# Fitting a nanobody to a TerB family protein

The nanobody covers a mostly helical surface of a TerB family tellurite resistance protein from a Sphingobacteriaceae bacterium, where aromatic and other hydrophobic side chains lie among charged ones. All structures and binding effects described here come from computation, and none has been measured.

Target sequence: MFRKDYLQRQFEEFGKVLATILGFKKSGDMQSFENEIEKAVKTFTALELDALLKMDLESFEKMVKHNETLRPDQIKILADLFYERSFVFDKQEQAEDMKDMLSRAYFLYKRYTQELTANEFNLEVNYRLQMITEIIHQPNLQ

Starting nanobody: QVQLQESGGGLVQAGGSLRLSCAASGSLSNVGGDGWYRQAPGKQREFVAISLRGYTFYAGSVKGRFTISRDNAKNTVYLQMNSLEPEDTAVYYCNVFANSKLYWGQGTQVTVSA

The two are predicted to dock like this:
């Protein structure tokens, strides 16, 4: 009962934070965008964005696969943040940075589908998994 | 209750151009992405182009020849195909992710003759 109220409040708070993040991206305020993502990672997952970004991709994948302390909602929140962060890189000059961030979102979304499946969440997450696969498999981002 | 309808397919000679349209009937909200895919006889459906978060991405085989775009006022997705080759012959399908669902069109035939 009390856990259900907590999760509903957490969903509402993340929804507001995500809307703020998207607003900064749309207005081109990249410093506020990055700051708000860093803050959201800490607030919702207790992890540090800088520490996560310092992991190489192979180490990050292993951490995601073997993590047993994050709840499924926290995994989804982190995936969403990394997904949105992926779409600030220059597609041609920062293609490797974009692919790296998309790969991190992919590992988190894939783990999320293994932990919790709701048809509506599964549809959006499955779509994002498909789109990331198409993007990453291109040798050059066009 | 959204339906997608492709148009603009047909027969064209190699080197020619076609513009495919994919019109949505019904209300689309929170559009999360657009895509074009194609399926040649006896082959699996393959990725052609997607539009996502203000970015466009293309399969290597259509590099520089195809352009995806969207007109939000008309709820229509386009694929401009230039410098067509016989290997582009396929049924072309659009999709749109919106309203928390993935919608597919029925497909339109493109045939490129030598």
């Amino acid at each position: 009962m009390f856990r259900k109220d907590y999760l509903q409040r957490q969903f509402e708070e993340f929804g507001k934070v995500l809307a703020t993040i998207l607003g900064f991206k749309k207005s081109g305020d990249m410093q506020s965008f990055e700051n708000e993502i860093e803050k959201a990672v800490k607030t919702f997952t207790a992890l540090e964005l800088d520490a996560l970004l310092k992991m190489d991709l192979e180490s990050f994948e292993k951490m995601v696969k073997h993590n047993e302390t994050l709840r499924p909602d926290q995994i989804k929140i982190l995936a969403d943040l990394f997904y949105e962060r992926s779409f600030v890189f220059d597609k041609q000059e920062q293609a490797e940075d974009m692919k790296d961030m998309l790969s991190r979102a992919y590992f988190l979304y894939k783990r999320y589908t293994q932990e919790l499946t709701a048809n509506e969440f599964n549809l959006e997450v499955n779509y994002r998994l498909q789109m990331i696969t198409e993007i990453i498999h291109q040798p050059n981002l066009q | 209750q959204v339906q997608l309808q492709e148009s603009g397919g047909g027969l064209v000679q190699a080197g020619g151009s076609l513009r495919l349209s994919c019109a949505a009937s019904g209300s689309l909200s929170n559009v999360g992405g657009d895509g074009w895919y194609r399926q040649a006889p006896g082959k699996q459906r393959e990725f052609v182009a997607i539009s996502l978060r203000g970015y466009t991405f293309y399969a290597g085989s259509v590099k520089g020849r195809f352009t995806i775009s969207r007109d939000n006022a008309k709820n229509t997705v386009y694929l401009q195909m230039n410098s067509l080759e016989p290997e582009d012959t396929a049924v072309y399908y659009c999709n749109v992710f919106a309203n928390s669902k993935l919608y597919w069109g029925q497909g339109t035939q493109v045939t490129v003759s030598a």

Residues are numbered sequentially along each chain, without an antibody numbering scheme, and every change is in the binder. At the start, its CDR2 loop covers target Phe87, Lys91, Met98, Met131 and Ile135, while CDR3 lies over target Leu123, Glu124 and Tyr127.

## 1. Y58R and F97L

What happens when CDR2's Tyr58, resting on target Gln142, becomes arginine and CDR3's Phe97, against target Leu123, Glu124 and Tyr127, becomes leucine?

Predicted affinity is far lower, so the starting design remains the current lead. The variant cannot be placed reliably on the target. Losing either aromatic ring could be responsible.

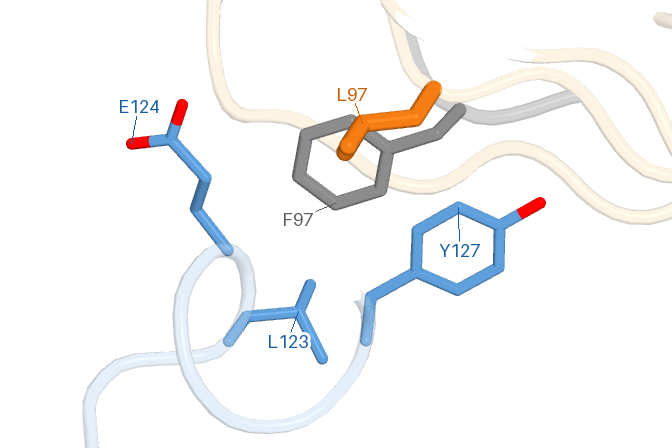
F97L beside target Leu123, Glu124 and Tyr127, with the old side chain gray, the new one orange and target residues blue. These views use one predicted model apiece and draw its polar contacts as dashes; the text goes by what most predictions agree on, which may be fewer bonds.

## 2. Y55F and F57Y

In CDR2, Tyr55 hydrogen-bonds to the backbone of target Phe87 and Phe89, and Phe57 contacts target Ile135 and Leu141. Both meet target Phe87, Lys91 and Met98. What if the hydroxyl moves from the first ring to the second?

The calculation strongly disfavors the exchange, which is dropped. No dependable binding mode emerges. Position 55 may need its hydroxyl for hydrogen bonding, or position 57 may not tolerate a polar group.

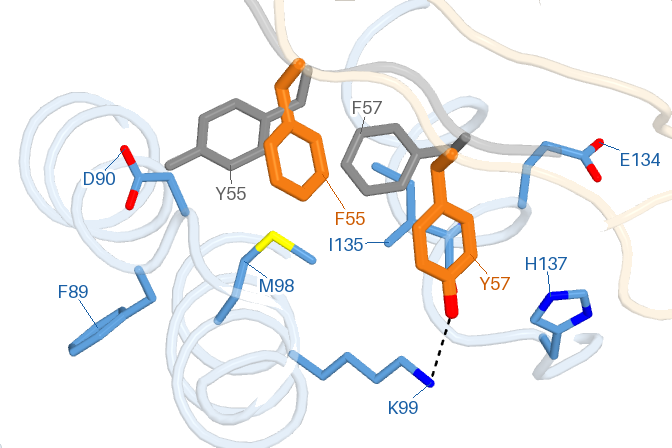
Y55F and F57Y, with target residues including Phe89, Met98 and Ile135.

## 3. G32S

Gly32 in CDR1 only grazes target Tyr127. What does serine do here?

Predicted affinity is essentially unchanged, and the current lead stays. Ser32 makes no lasting target contact, perhaps because it is too short to reach a partner.

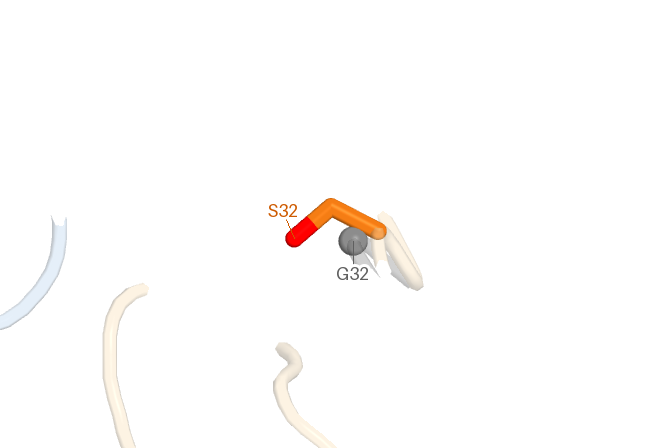
G32S, with no target residue near enough to be drawn.

## 4. T56Q

Thr56 in CDR2 hydrogen-bonds through its backbone to target Lys91. Does a change to glutamine matter?

The modelled interface improves, and this variant becomes the current lead. Gln56 keeps the same backbone bond and adds no partner, so the contacts do not explain the gain.

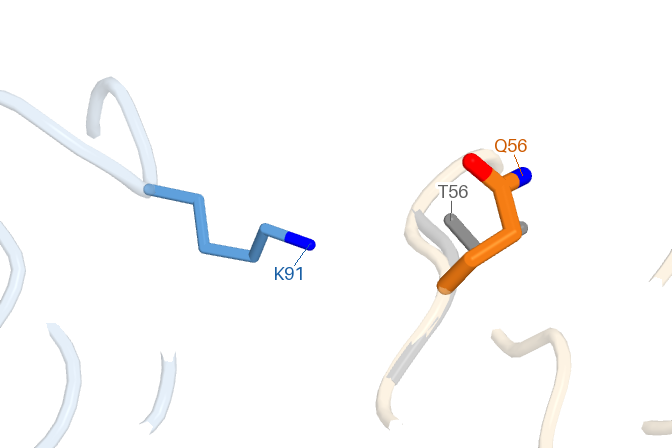
T56Q beside target Lys91.

## 5. F97Y and S100N

In CDR3, Phe97 lies against target Leu123, Glu124 and Tyr127, while Ser100 brushes that leucine. How do tyrosine and asparagine compare?

Predicted affinity is higher, and both changes join T56Q in the current lead. Tyr97 keeps the same partners, and Asn100 lightly touches target Leu123 and Glu124. Extra polar groups may suit the glutamate's surroundings, though neither change can be credited alone.

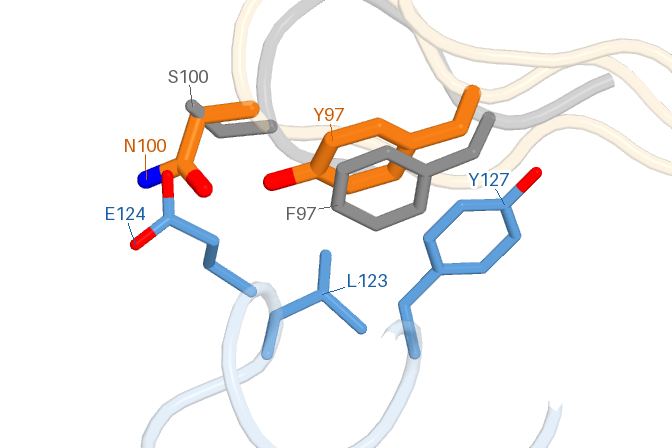
F97Y and S100N with target Leu123, Glu124 and Tyr127.

## 6. G33K

What if CDR1's Gly33, in faint contact with target Tyr127, becomes lysine?

The modelled interface deteriorates sharply, so glycine stays. The variant's position on the target is uncertain. A long, charged side chain probably finds too little room here, or the loop may rely on glycine's flexibility.

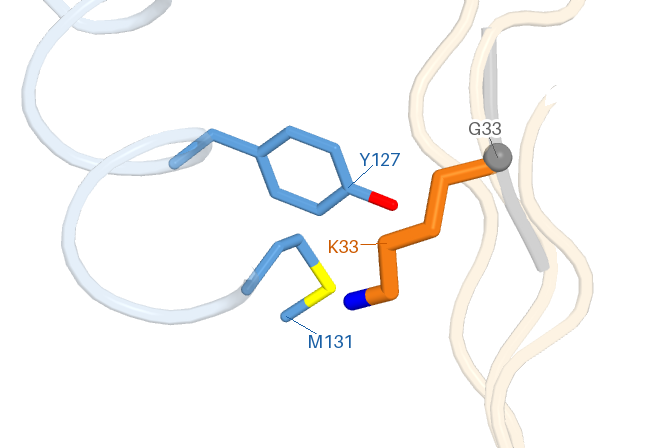
G33K overlaid on the earlier design's pose, near target Tyr127 and Met131.

## 7. Y55E and F57M

CDR2's Tyr55 and Phe57 both contact target Lys91 and Met98. The first also meets target Phe87 and the Phe89 backbone, the second target Ile135 and Leu141. What follows when they become glutamate and methionine?

Predicted affinity is much lower, and the current lead keeps both rings. No clear binding arrangement is found. Flexible chains likely cover this patch less well, and glutamate would put charge beside hydrophobic groups, but the two effects cannot be separated.

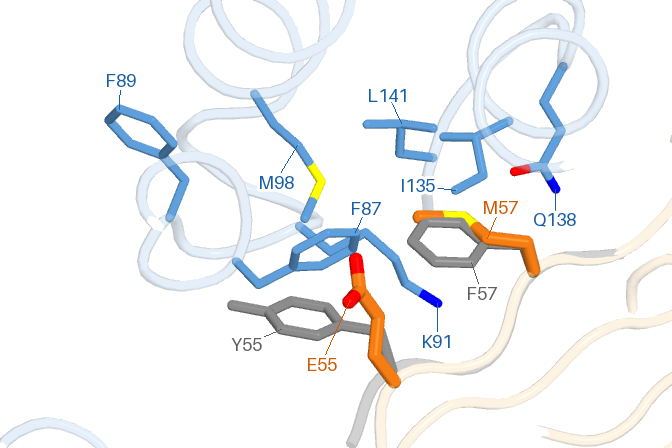
Y55E and F57M overlaid on the earlier design's pose, with target residues including Phe87, Lys91, Met98 and Ile135.

## 8. Y97V

Tyr97 in CDR3 spans target Leu123, Glu124 and Tyr127. How does valine fare in its place?

It is heavily disfavored by the calculation and is not kept. Its contacts cannot be assigned reliably, but valine is plausibly too short to cover what the ring does.

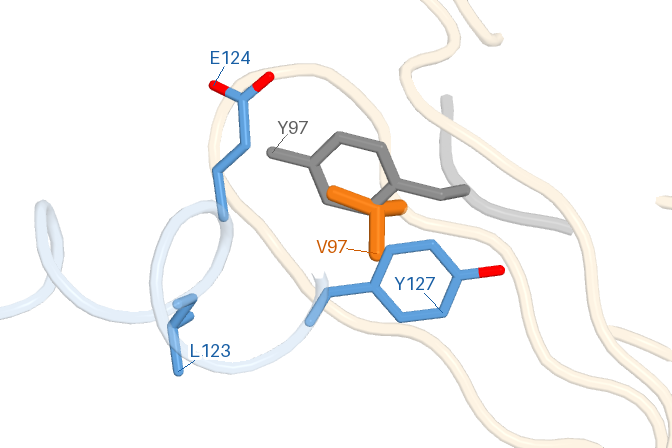
Y97V with target Leu123, Glu124 and Tyr127.

## 9. Y97I

What about isoleucine in place of the same Tyr97, against target Leu123, Glu124 and Tyr127?

Predicted affinity is again far lower, and tyrosine remains. This variant also lacks a well-defined placement. Since phenylalanine and tyrosine are both accommodated, the site seems to call for a flat aromatic ring, beyond mere hydrophobicity.

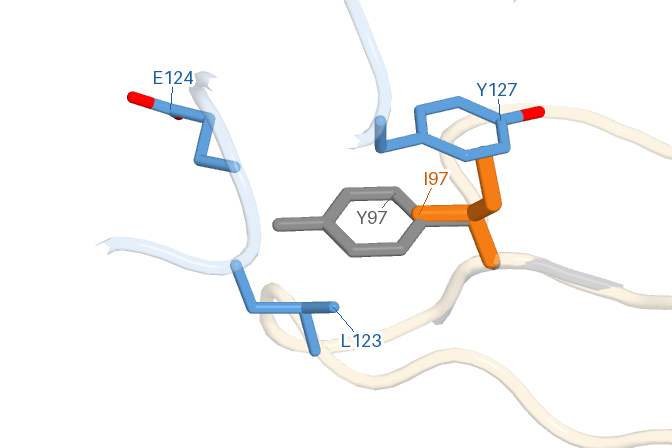
Y97I overlaid on the earlier design's pose, with target Leu123, Glu124 and Tyr127.

## 10. G32E and I50F

CDR1's Gly32 skims target Tyr127, and CDR2's Ile50 rests on target Met131 and Ile135. What comes of changing them to glutamate and phenylalanine?

The calculation favors the pair, and both enter the current lead. Glu32 forms a salt bridge with target Arg128 and lies against target Tyr83, hydrogen-bonding to it. Phe50 keeps isoleucine's partners and adds target Glu134. Binder Leu52 now reaches target Tyr83 and Tyr127, and binder Arg53 is no longer close to the like charge of target Lys25. Charge pairing and fuller packing may both contribute, as neither change is tested alone.

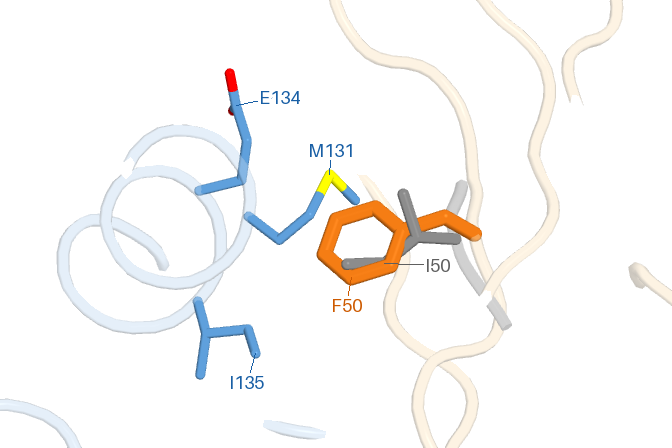
I50F with target Met131, Glu134 and Ile135.

## 11. F50W

Phe50 in CDR2 now covers target Met131, Glu134 and Ile135. What does the larger tryptophan do?

The modelled interface deteriorates greatly, so phenylalanine stays. Trp50 retains target Met131 and Glu134 but loses Ile135. Binder Glu32 loses its packing against target Tyr83, and binder Leu52 parts from target Tyr83 and Tyr127. The extra bulk probably levers these neighbors away.

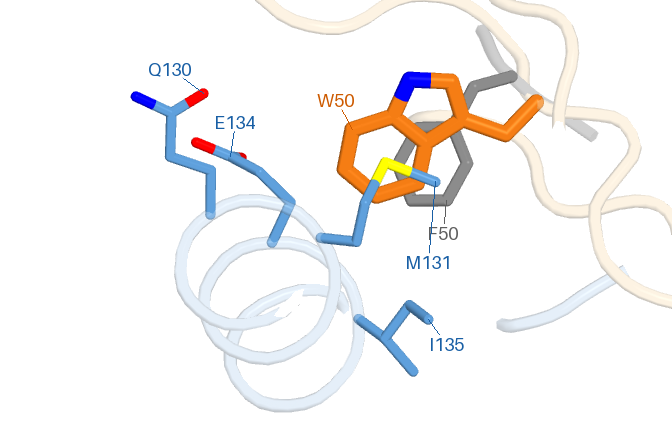
F50W with target Gln130, Met131, Glu134 and Ile135.

## 12. Q56R

What if CDR2's Gln56, whose backbone bonds to target Lys91, becomes arginine?

The calculation shows no real preference, and the current lead keeps glutamine. The backbone bond persists, and binder Leu102 gains contact with target Leu123. A main-chain bond can plausibly survive different side chains, although that does not explain why threonine does less well.

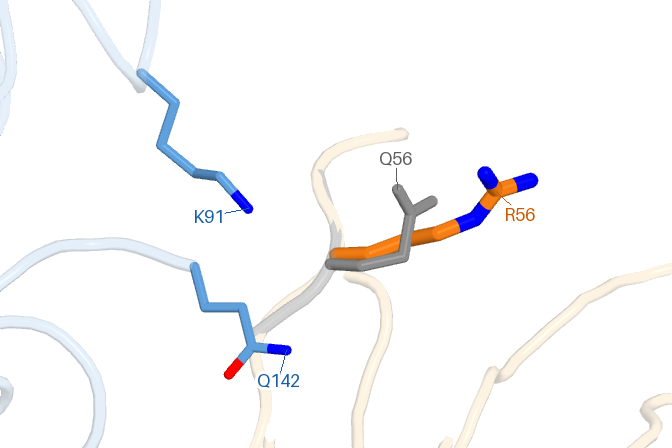
Q56R with target Lys91 and Gln142.

## 13. G33F and R53L

CDR1's Gly33 grazes target Tyr127. CDR2's Arg53 forms a salt bridge with target Glu84, leans on target Phe87 and sits near the like charge of target Arg128. How do phenylalanine and leucine fare in their places?

Predicted affinity is far lower, and neither change is kept. The variant has no trustworthy placement. Leucine would remove the repulsion but also the salt bridge, while phenylalanine may crowd position 33, as suspected for lysine. Either could account for the loss.

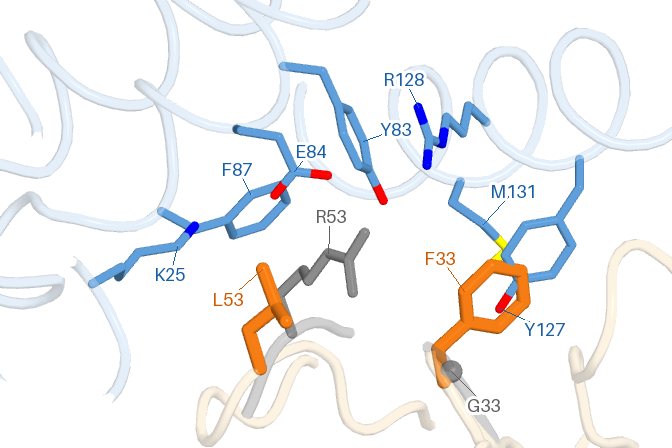
R53L and G33F overlaid on the earlier design's pose, with target residues including Glu84, Phe87, Tyr127 and Arg128.

## 14. L52W and F57W

In CDR2, Leu52 sits among target Tyr83, Phe87, Tyr127 and Met131, and Phe57 meets target Lys91, Ile135 and Leu141. What happens with tryptophan at both?

The variant is strongly disfavored by the calculation and set aside. Its binding geometry is unresolved. Overfilling is a likely cause, though it could arise at either position.

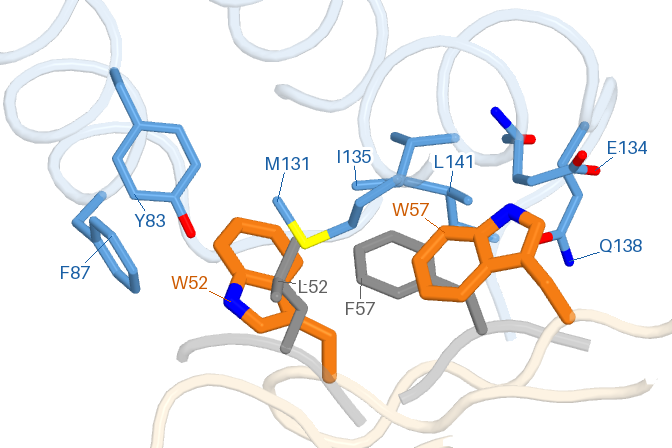
L52W and F57W, with target residues including Tyr83, Phe87, Met131 and Ile135.

## 15. N100Y

Asn100 in CDR3 makes only glancing contact with target Leu123 and Glu124. What is the effect of tyrosine?

Predicted affinity is much lower, so asparagine stays. Tyr100 touches the same residues just as lightly, and binder Glu32 gains contact with target Tyr127. These contacts leave the loss unexplained.

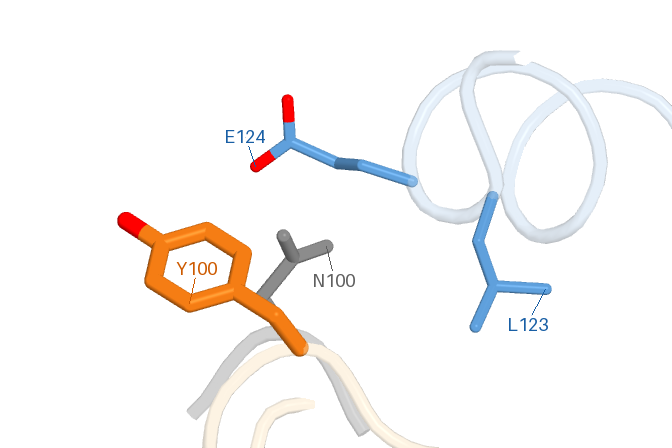
N100Y with target Leu123 and Glu124.

## What does this target want from a binder?

The best design carries G32E, I50F, T56Q, F97Y and S100N. Its predicted affinity is far higher than that of the starting nanobody, and its interface is modelled with confidence.

Final sequence: QVQLQESGGGLVQAGGSLRLSCAASGSLSNVEGDGWYRQAPGKQREFVAFSLRGYQFYAGSVKGRFTISRDNAKNTVYLQMNSLEPEDTAVYYCNVYANNKLYWGQGTQVTVSA

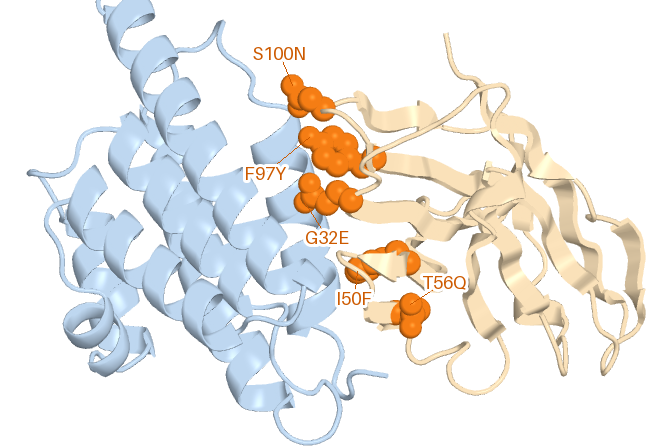
The final complex, with the target pale blue, the binder pale orange and side chains that differ from the start as orange spheres.

The predictions favor a closely fitted hydrophobic center in CDR2: Phe50 over target Met131, Glu134 and Ile135, Leu52 among the target's aromatic rings, and Tyr55 and Phe57 beside target Lys91, with the tyrosine bonding to the target backbone. In CDR3, they favor an aromatic ring at position 97 across target Leu123, Glu124 and Tyr127.

Around this center, the favored design pairs binder Glu32 with target Arg128 and Tyr83, and binder Arg53 with target Glu84. Glutamine and arginine serve about equally at binder position 56.

The predictions argue against large side chains at binder position 33, tryptophan at 50, valine or isoleucine at 97 and tyrosine at 100. They also disfavor the paired changes tried at binder positions 52, 53, 55, 57 and 58, although each position's share of those losses is unknown.